# Mutating a minibinder against a HicB family antitoxin

The surface covered by the binder combined the exposed edge of a β-strand, the face of a helix and nearby loops, mixing nonpolar side chains with mostly acidic charged ones. It belonged to a HicB family antitoxin from a toxin-antitoxin system.

Target sequence: MMDKRFDGFSVHLHQDDEGAWLAHFVERPEISAFGESPETALSELAIAWCAVKAVYEDRGIPVPVAPARKNYSGSFNVRVSKTLHRSLAMEAARQGVSLNALVAAKLAKAVRPF

Starting binder, 89 residues: MATIRISRSRREVWLNDELIISDIDEFREDEPEKRYVVLGDFKGSPREIFERLREAGVPSVSFGEIEGRSLLVPSSKGYPDVKFIVEDE

Here is the predicted structure of the unmutated complex.
């Protein structure tokens, strides 16, 4: 469910064993709310988020940004074993592509598409 | 009827005679929303605090955590059978 109150954060909503409705951010599950209905739980979650933002602002700490809304350059560093690095380099050479292209293709295949 | 007592001088929140938050290091009144924002040390898990509030007649509650401190946002607006008392002394 897309809801503009949550600044791009994903919301998980379910009814627990006691019959209460629990809503929380998937990416930051410590921001949560309970209610007697799905609508009340979502309304309370929005209130929790507003309160959290206000405290961050008052303390001069950057307000958390939803991972979906962060500015991503497309470039990042990872450290892998020497044996994995060699295996990837040899496969890239065999396929006639750059190491970067091979790795990007493998990551794209492994990550679930939208 | 349940009473939520917020003692600013003692830095505590009580539900009736039961301590539920101690060592408050942030307390704010949100006048537009008629809510109280309390950041402190919960005397139980968020689930346990919710159940105590629910049993006392509080039908919903908002929680958060900021850098290891737990946040509770009770509202006088949504709690017609719950009395909120804010004490400065």

Every structure and outcome described here was computed, and none was measured. Each trial mutated the binder and compared the result with the best design so far.

## p.Pro46Asn

Pro46, in the binder's helix, had no lasting contact with the target. Following p.Pro46Asn, the binder was predicted to bind more tightly, and the mutation was kept. Asn46 only grazed target Ser32, while binder Leu71 lost contact with target Ala51, so the contacts did not explain the gain.

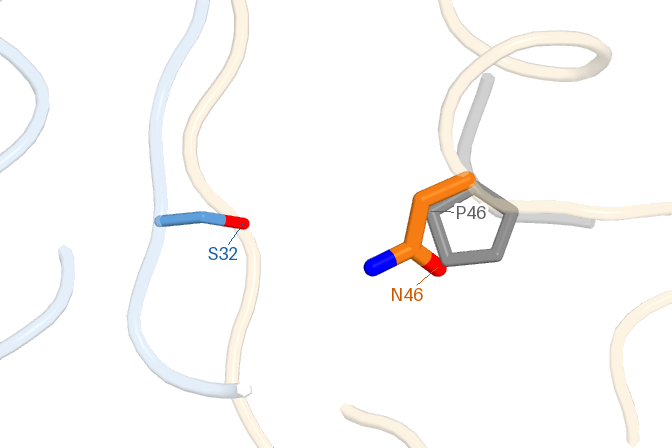
Binder mutation p.Pro46Asn beside target Ser32, with the old side chain in gray, the new one in orange and target residues in blue. The close-ups each come from a single predicted structure, whose polar contacts are dashed; a bond that most other predictions lack is treated as absent in the text.

## p.Phe50Arg

Binder Phe50, also helical, rested on target Ala20 and Phe34. Against the target, the p.Phe50Arg form performed worse in the prediction and was dropped. Arg50 reached target Leu22 and Phe34 but left Ala20, and binder Arg54 replaced Arg47 as the partner of target Asp16. This nonpolar patch probably suited a ring better than a flexible, charged chain.

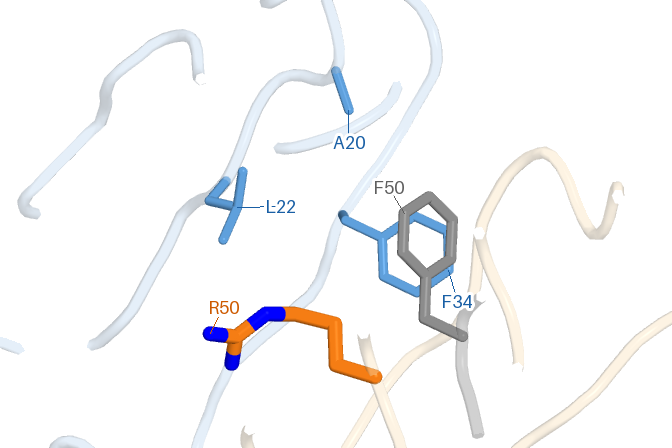
Mutation p.Phe50Arg with target Ala20, Leu22 and Phe34.

## p.Val61Ala

Binder Val61 lay in the strand that paired with the target's, touching target Phe34 and hydrogen bonding to its backbone. According to the prediction, p.Val61Ala made the binder better at holding the target, and it was retained. Ala61 preserved both interactions, binder Phe50 gained target Leu22, and binder Arg54 took over target Asp16 from Arg47. The smaller side chain may have let its neighbours settle more closely.

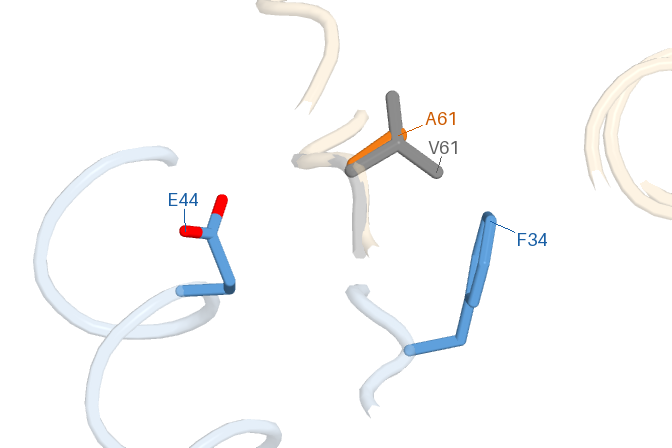
Mutation p.Val61Ala with target Phe34 and Glu44.

## p.Glu26Ser/p.Leu53Phe

Binder Glu26, on a strand, had no persistent partner in this model, while Leu53, in the helix, met target Phe34. Following p.Glu26Ser/p.Leu53Phe, the binder was expected to bind less tightly, and both were discarded. Ser26 brushed target Arg59, and Phe53 still met Phe34. The larger ring may have crowded the site, but neither mutation was tested alone.

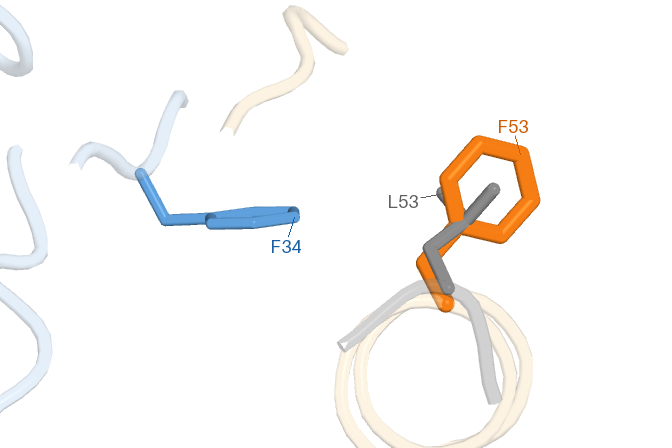
Mutation p.Leu53Phe with target Phe34.

## p.Val37Asp

From a binder strand, Val37 leaned against Ala51 on the target's helix. The p.Val37Asp form performed worse in the model and was set aside. Asp37 scarcely reached Ala51, although binder Ser60 gained a hydrogen bond to target Glu44. A carboxylate is costly to shield from water, and alanine probably offered nothing in return.

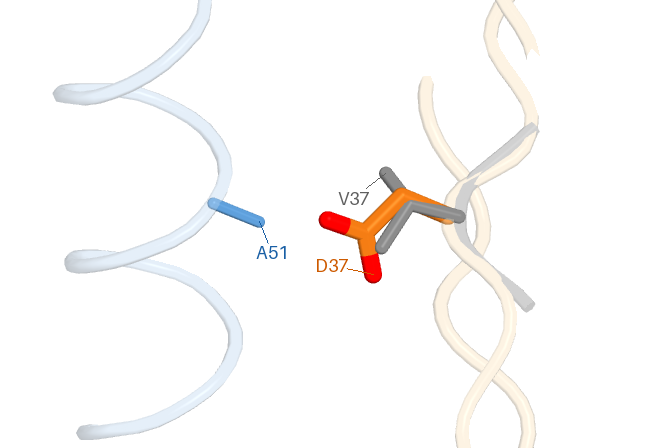
Mutation p.Val37Asp with target Ala51.

## p.Val58Leu

Val58, in a binder loop, made only glancing contact with target Phe34. By the prediction, p.Val58Leu made the binder better at holding the target, and it was carried forward. Leu58 had no regular target partner, but binder Arg47 returned to target Asp16 and Phe34, and binder Arg28 met target Val55, while some other contacts lapsed. The benefit was probably indirect, perhaps through packing within the binder.

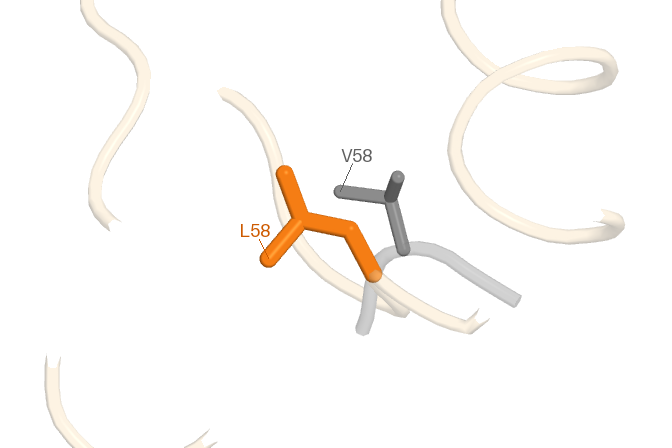
Mutation p.Val58Leu, with no target residue close enough to be drawn.

## p.Arg69Lys

Arg69 sat on a binder strand without consistently touching the target. Following p.Arg69Lys, the binder was predicted to bind more tightly, and the lysine stayed. Lys69 was equally detached and no other contact changed, leaving the improvement unexplained.

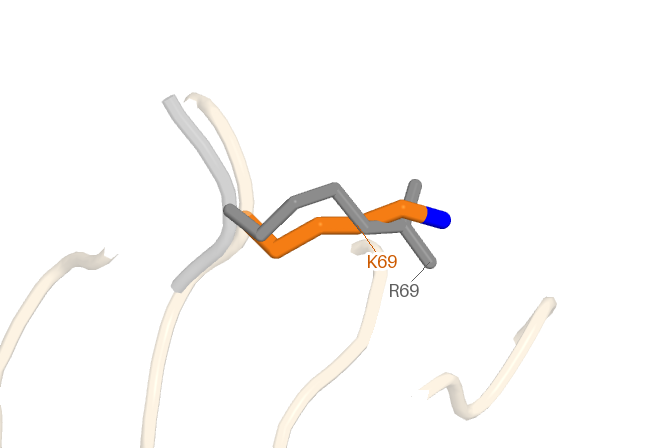
Mutation p.Arg69Lys, with no target residue near enough to be shown.

## p.Ile66Asn

Ile66, at the end of the binder's pairing strand, nestled among target Val52, Val55 and Tyr56. Against the target, the p.Ile66Asn form was computed to perform far worse and was rejected. Asn66 kept Val55 and Tyr56 and hydrogen bonded to target Arg59, but lost Val52. The new bond apparently could not repay the cost of placing an amide in a hydrophobic hollow.

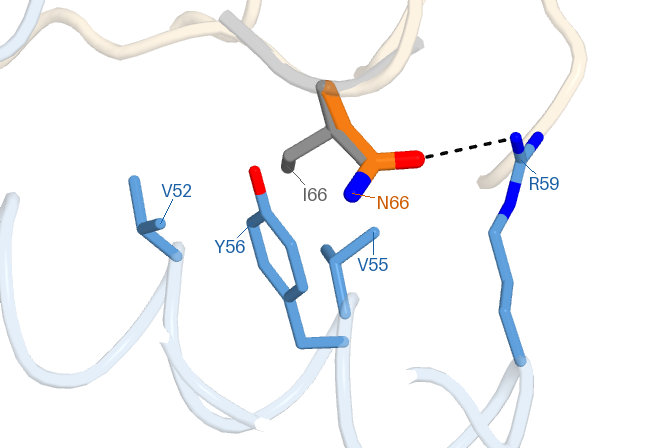
Mutation p.Ile66Asn with target Val52, Val55, Tyr56 and Arg59.

## p.Arg54Lys

From the binder's helix, Arg54 formed a salt bridge with target Glu18 and a hydrogen bond to its backbone. According to the prediction, p.Arg54Lys left the binder about as good at holding the target, and arginine remained. Lys54 only skimmed target Glu18 and Ala20. The lost bonds probably contributed little, as is common where water competes for charged groups.

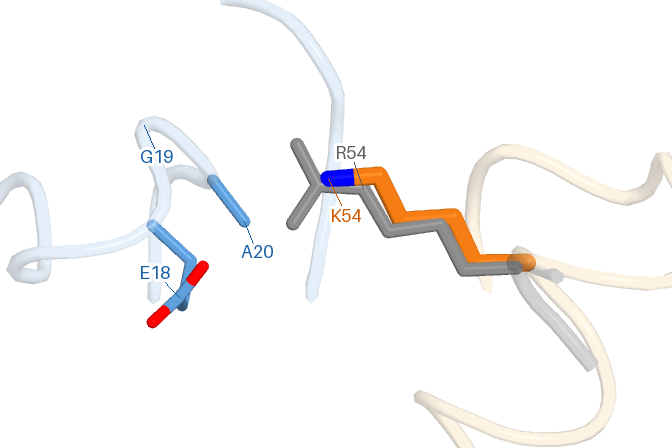
Mutation p.Arg54Lys with target Glu18, Gly19 and Ala20.

## p.Phe63Tyr

Binder Phe63, in the pairing strand, shared a backbone hydrogen bond with target Ser32 and lay against target Phe34. Following p.Phe63Tyr, the binder was expected to bind far less tightly, so phenylalanine stayed. Tyr63 kept the backbone bond but lost Phe34, as did binder Arg47. The site seemingly could not accommodate the added hydroxyl without disturbing the packing around Phe34.

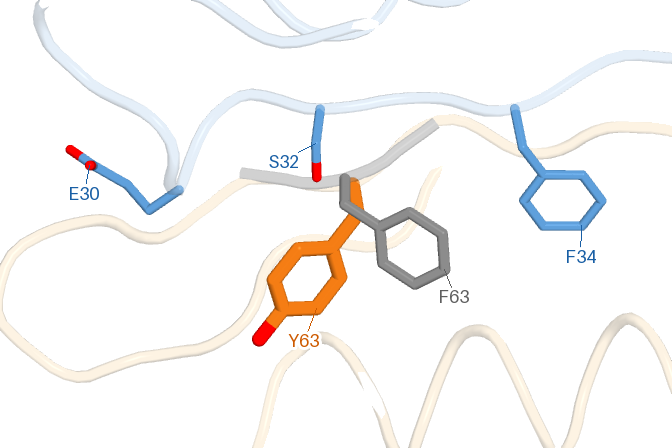
Mutation p.Phe63Tyr with target Glu30, Ser32 and Phe34.

## p.Phe63His/p.Glu67Phe

Binder Phe63 lay against target Phe34, while Glu67, in a binder loop, formed a salt bridge with target Arg59 and touched target Ile61. The p.Phe63His/p.Glu67Phe form performed far worse in the prediction and was abandoned. His63 gained a hydrogen bond to target Ser32 but left Phe34. Phe67 spread over target Val55, Tyr56, Arg59 and Ile61, with no charge for the salt bridge. Either loss, or both, could have been responsible.

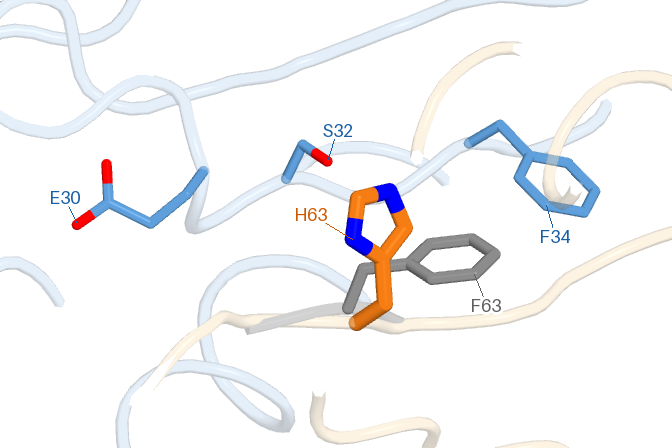
Mutation p.Phe63His with target Glu30, Ser32 and Phe34.

## p.Asp25Gly

Asp25, on a binder strand, lightly touched target Arg59. In the model, p.Asp25Gly made the binder worse at holding the target, and it was not kept. Gly25 lost even that contact. Removing a negative charge near Arg59 may have mattered, or glycine's flexibility may have loosened the strand.

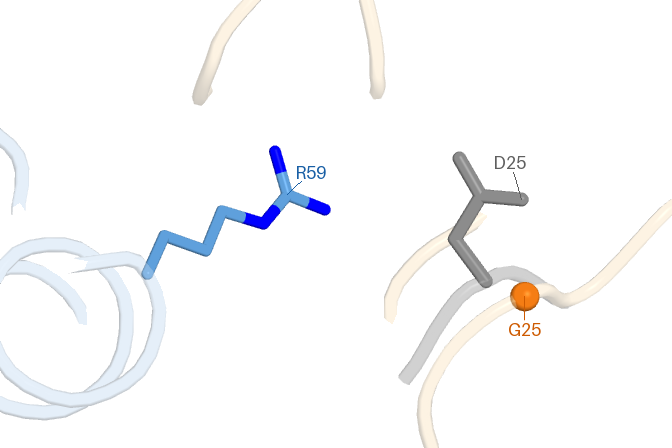
Mutation p.Asp25Gly with target Arg59.

## p.Glu67Arg

Binder Glu67 paired with target Arg59 and lay beside target Ile61. Following p.Glu67Arg, the binder was predicted to bind far less tightly, and glutamate was retained. Arg67 still touched Ile61, but the salt bridge was gone. Reversing the charge probably turned attraction to Arg59 into repulsion.

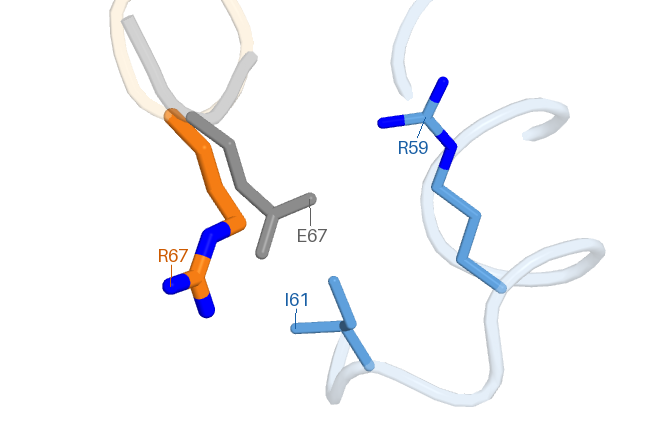
Mutation p.Glu67Arg with target Arg59 and Ile61.

## p.Arg28Glu

Arg28, on a binder strand, formed a salt bridge with target Asp58. Against the target, the p.Arg28Glu form was computed to perform on a par with the best design so far and was not adopted. Glu28 found no stable partner. Tolerance of a full charge reversal suggested that this salt bridge was worth little.

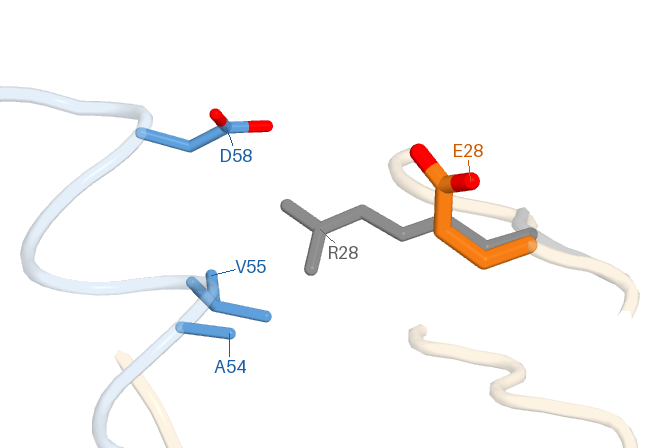
Mutation p.Arg28Glu with target Ala54, Val55 and Asp58.

## p.Glu26Tyr/p.Ile66Val

By this stage binder Glu26 paired with target Arg59 but lay near the like charge of target Asp58, while binder Ile66 contacted target Val52, Val55 and Tyr56. According to the prediction, p.Glu26Tyr/p.Ile66Val made the binder better at holding the target, and both were carried forward. Tyr26 rested on target Val55 and Asp58 and hydrogen bonded to the latter, Val66 kept the isoleucine's partners, and binder Asp25 gained a backbone hydrogen bond with Arg59. Relieving repulsion and adding packing plausibly helped, though the mutations' separate shares were unknown.

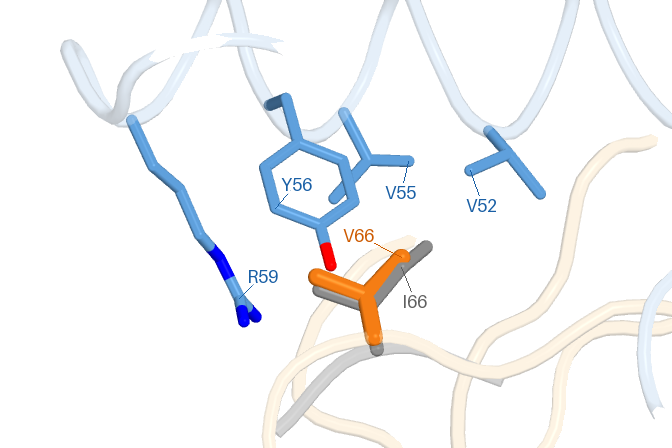
Mutation p.Ile66Val with target Val52, Val55, Tyr56 and Arg59.

## p.Val66Met

Binder Val66 occupied the hollow lined by target Val52, Val55 and Tyr56. Following p.Val66Met, the binder was expected to bind far less tightly, so valine remained. Met66 held Val55 and Tyr56 but traded Val52 for target Arg59 and Ile61, and binder Glu67 lost Ile61. Since asparagine had also missed Val52, the hollow seemed to need a compact, β-branched shape as well as hydrophobicity.

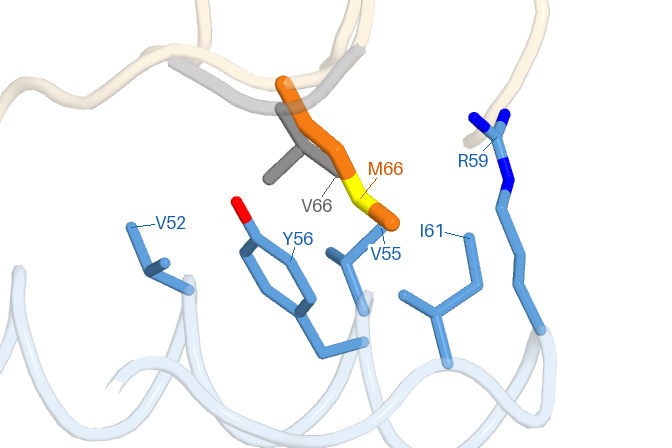
Mutation p.Val66Met with target Val52, Val55, Tyr56, Arg59 and Ile61.

## p.Phe63Trp

Binder Phe63 still joined the backbone of target Ser32 and the ring of target Phe34. The p.Phe63Trp form performed far worse in the prediction and was rejected. Trp63 kept the backbone bond and leaned on Ser32 instead of Phe34, while binder Phe50 lost target Ala20. Tyrosine and histidine had also lost Phe34, suggesting a close fit to phenylalanine's size and nonpolar edge.

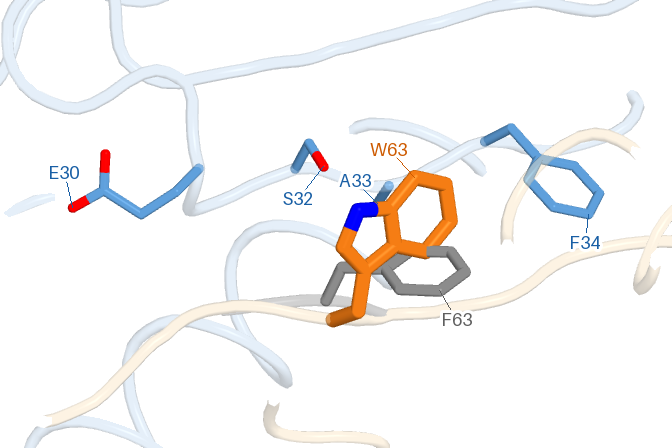
Mutation p.Phe63Trp with target Glu30, Ser32, Ala33 and Phe34.

## p.Ser60Asn

Ser60, in the binder loop before the pairing strand, touched target Glu44. By the prediction, p.Ser60Asn made the binder no better or worse at holding the target, and serine stayed. Asn60 added contacts with target Gly35 and Thr40 and a hydrogen bond to the backbone of target Glu36, but binder Gly64 lost its backbone bond with target Glu30. Gains at one end of the strand may have offset the loss toward the other.

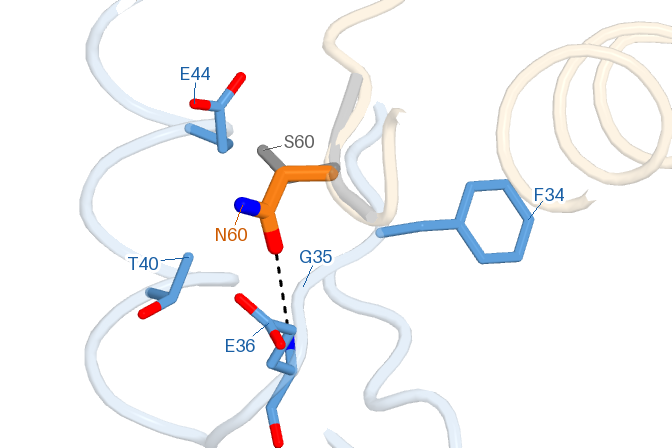
Mutation p.Ser60Asn with target Phe34, Gly35, Glu36, Thr40 and Glu44.

## p.Phe50Tyr/p.Glu67Pro

Binder Phe50 covered target Ala20 and Phe34, and binder Glu67 engaged target Arg59 and Ile61. Following p.Phe50Tyr/p.Glu67Pro, the binder was predicted to bind less tightly, and neither was kept. Tyr50 preserved the phenylalanine's contacts, whereas Pro67 touched target Tyr56 instead and formed no salt bridge. Binder Gly64 also lost target Glu30, and binder Val66 lost target Val52. Proline may have distorted the strand's end, but its effect was not isolated.

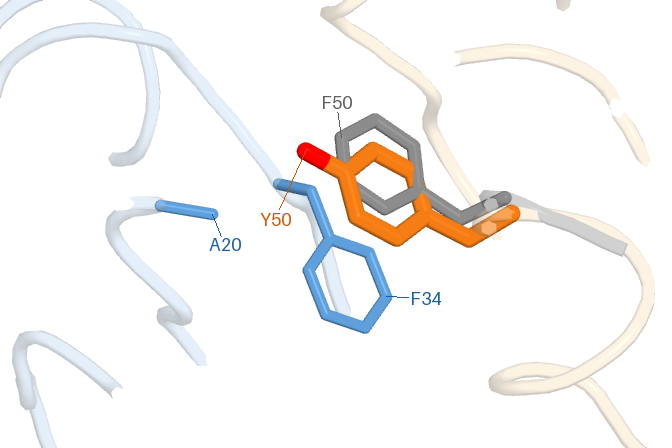
Mutation p.Phe50Tyr with target Ala20 and Phe34.

## The resulting design

The best design overall carried p.Glu26Tyr/p.Pro46Asn/p.Val58Leu/p.Val61Ala/p.Ile66Val/p.Arg69Lys. It was predicted to bind far better than the starting binder, with a confidently modelled interface.

Final binder: MATIRISRSRREVWLNDELIISDIDYFREDEPEKRYVVLGDFKGSNREIFERLREAGLPSASFGEVEGKSLLVPSSKGYPDVKFIVEDE

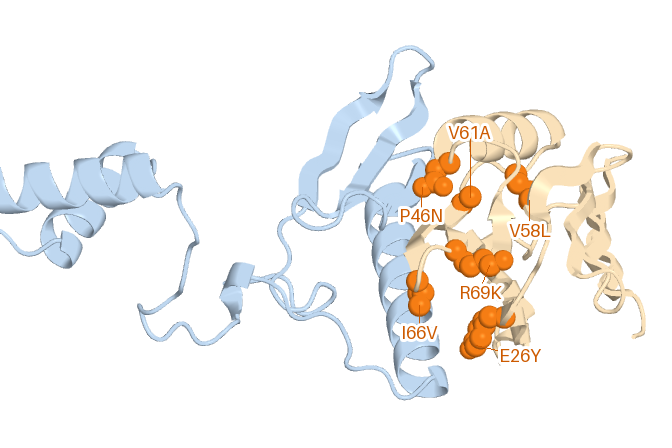
The whole final complex, with the target in pale blue, the binder in pale orange and side chains that differ from the start as orange spheres.

## What the predictions favored for this target

The predictions favored a binder strand, through Ala61, Phe63 and Gly64, paired with the backbone of target Phe34, Ser32 and Glu30. Around target Phe34, they preferred phenylalanine at binder position 63, a small side chain at 61, and a ring rather than arginine at 50.

On the target's helix, they favored valine or isoleucine at binder position 66 to reach target Val52, and a nonpolar residue at 37 over target Ala51. Target Arg59 was best served by acidic residues at binder positions 67 and 25. Tyrosine at binder position 26 appeared to suit target Val55 and Asp58, though it was tested only in combination. The salt bridges of binder Arg28 and Arg54 seemed dispensable, and the gains at binder positions 46, 58 and 69 had no clear basis in direct contact.

The predictions argued most strongly against larger or more polar rings at binder position 63, polar or long unbranched side chains at 66, and a positive charge at 67. New contacts did not make up for losing target Phe34 at position 63 or target Val52 at position 66.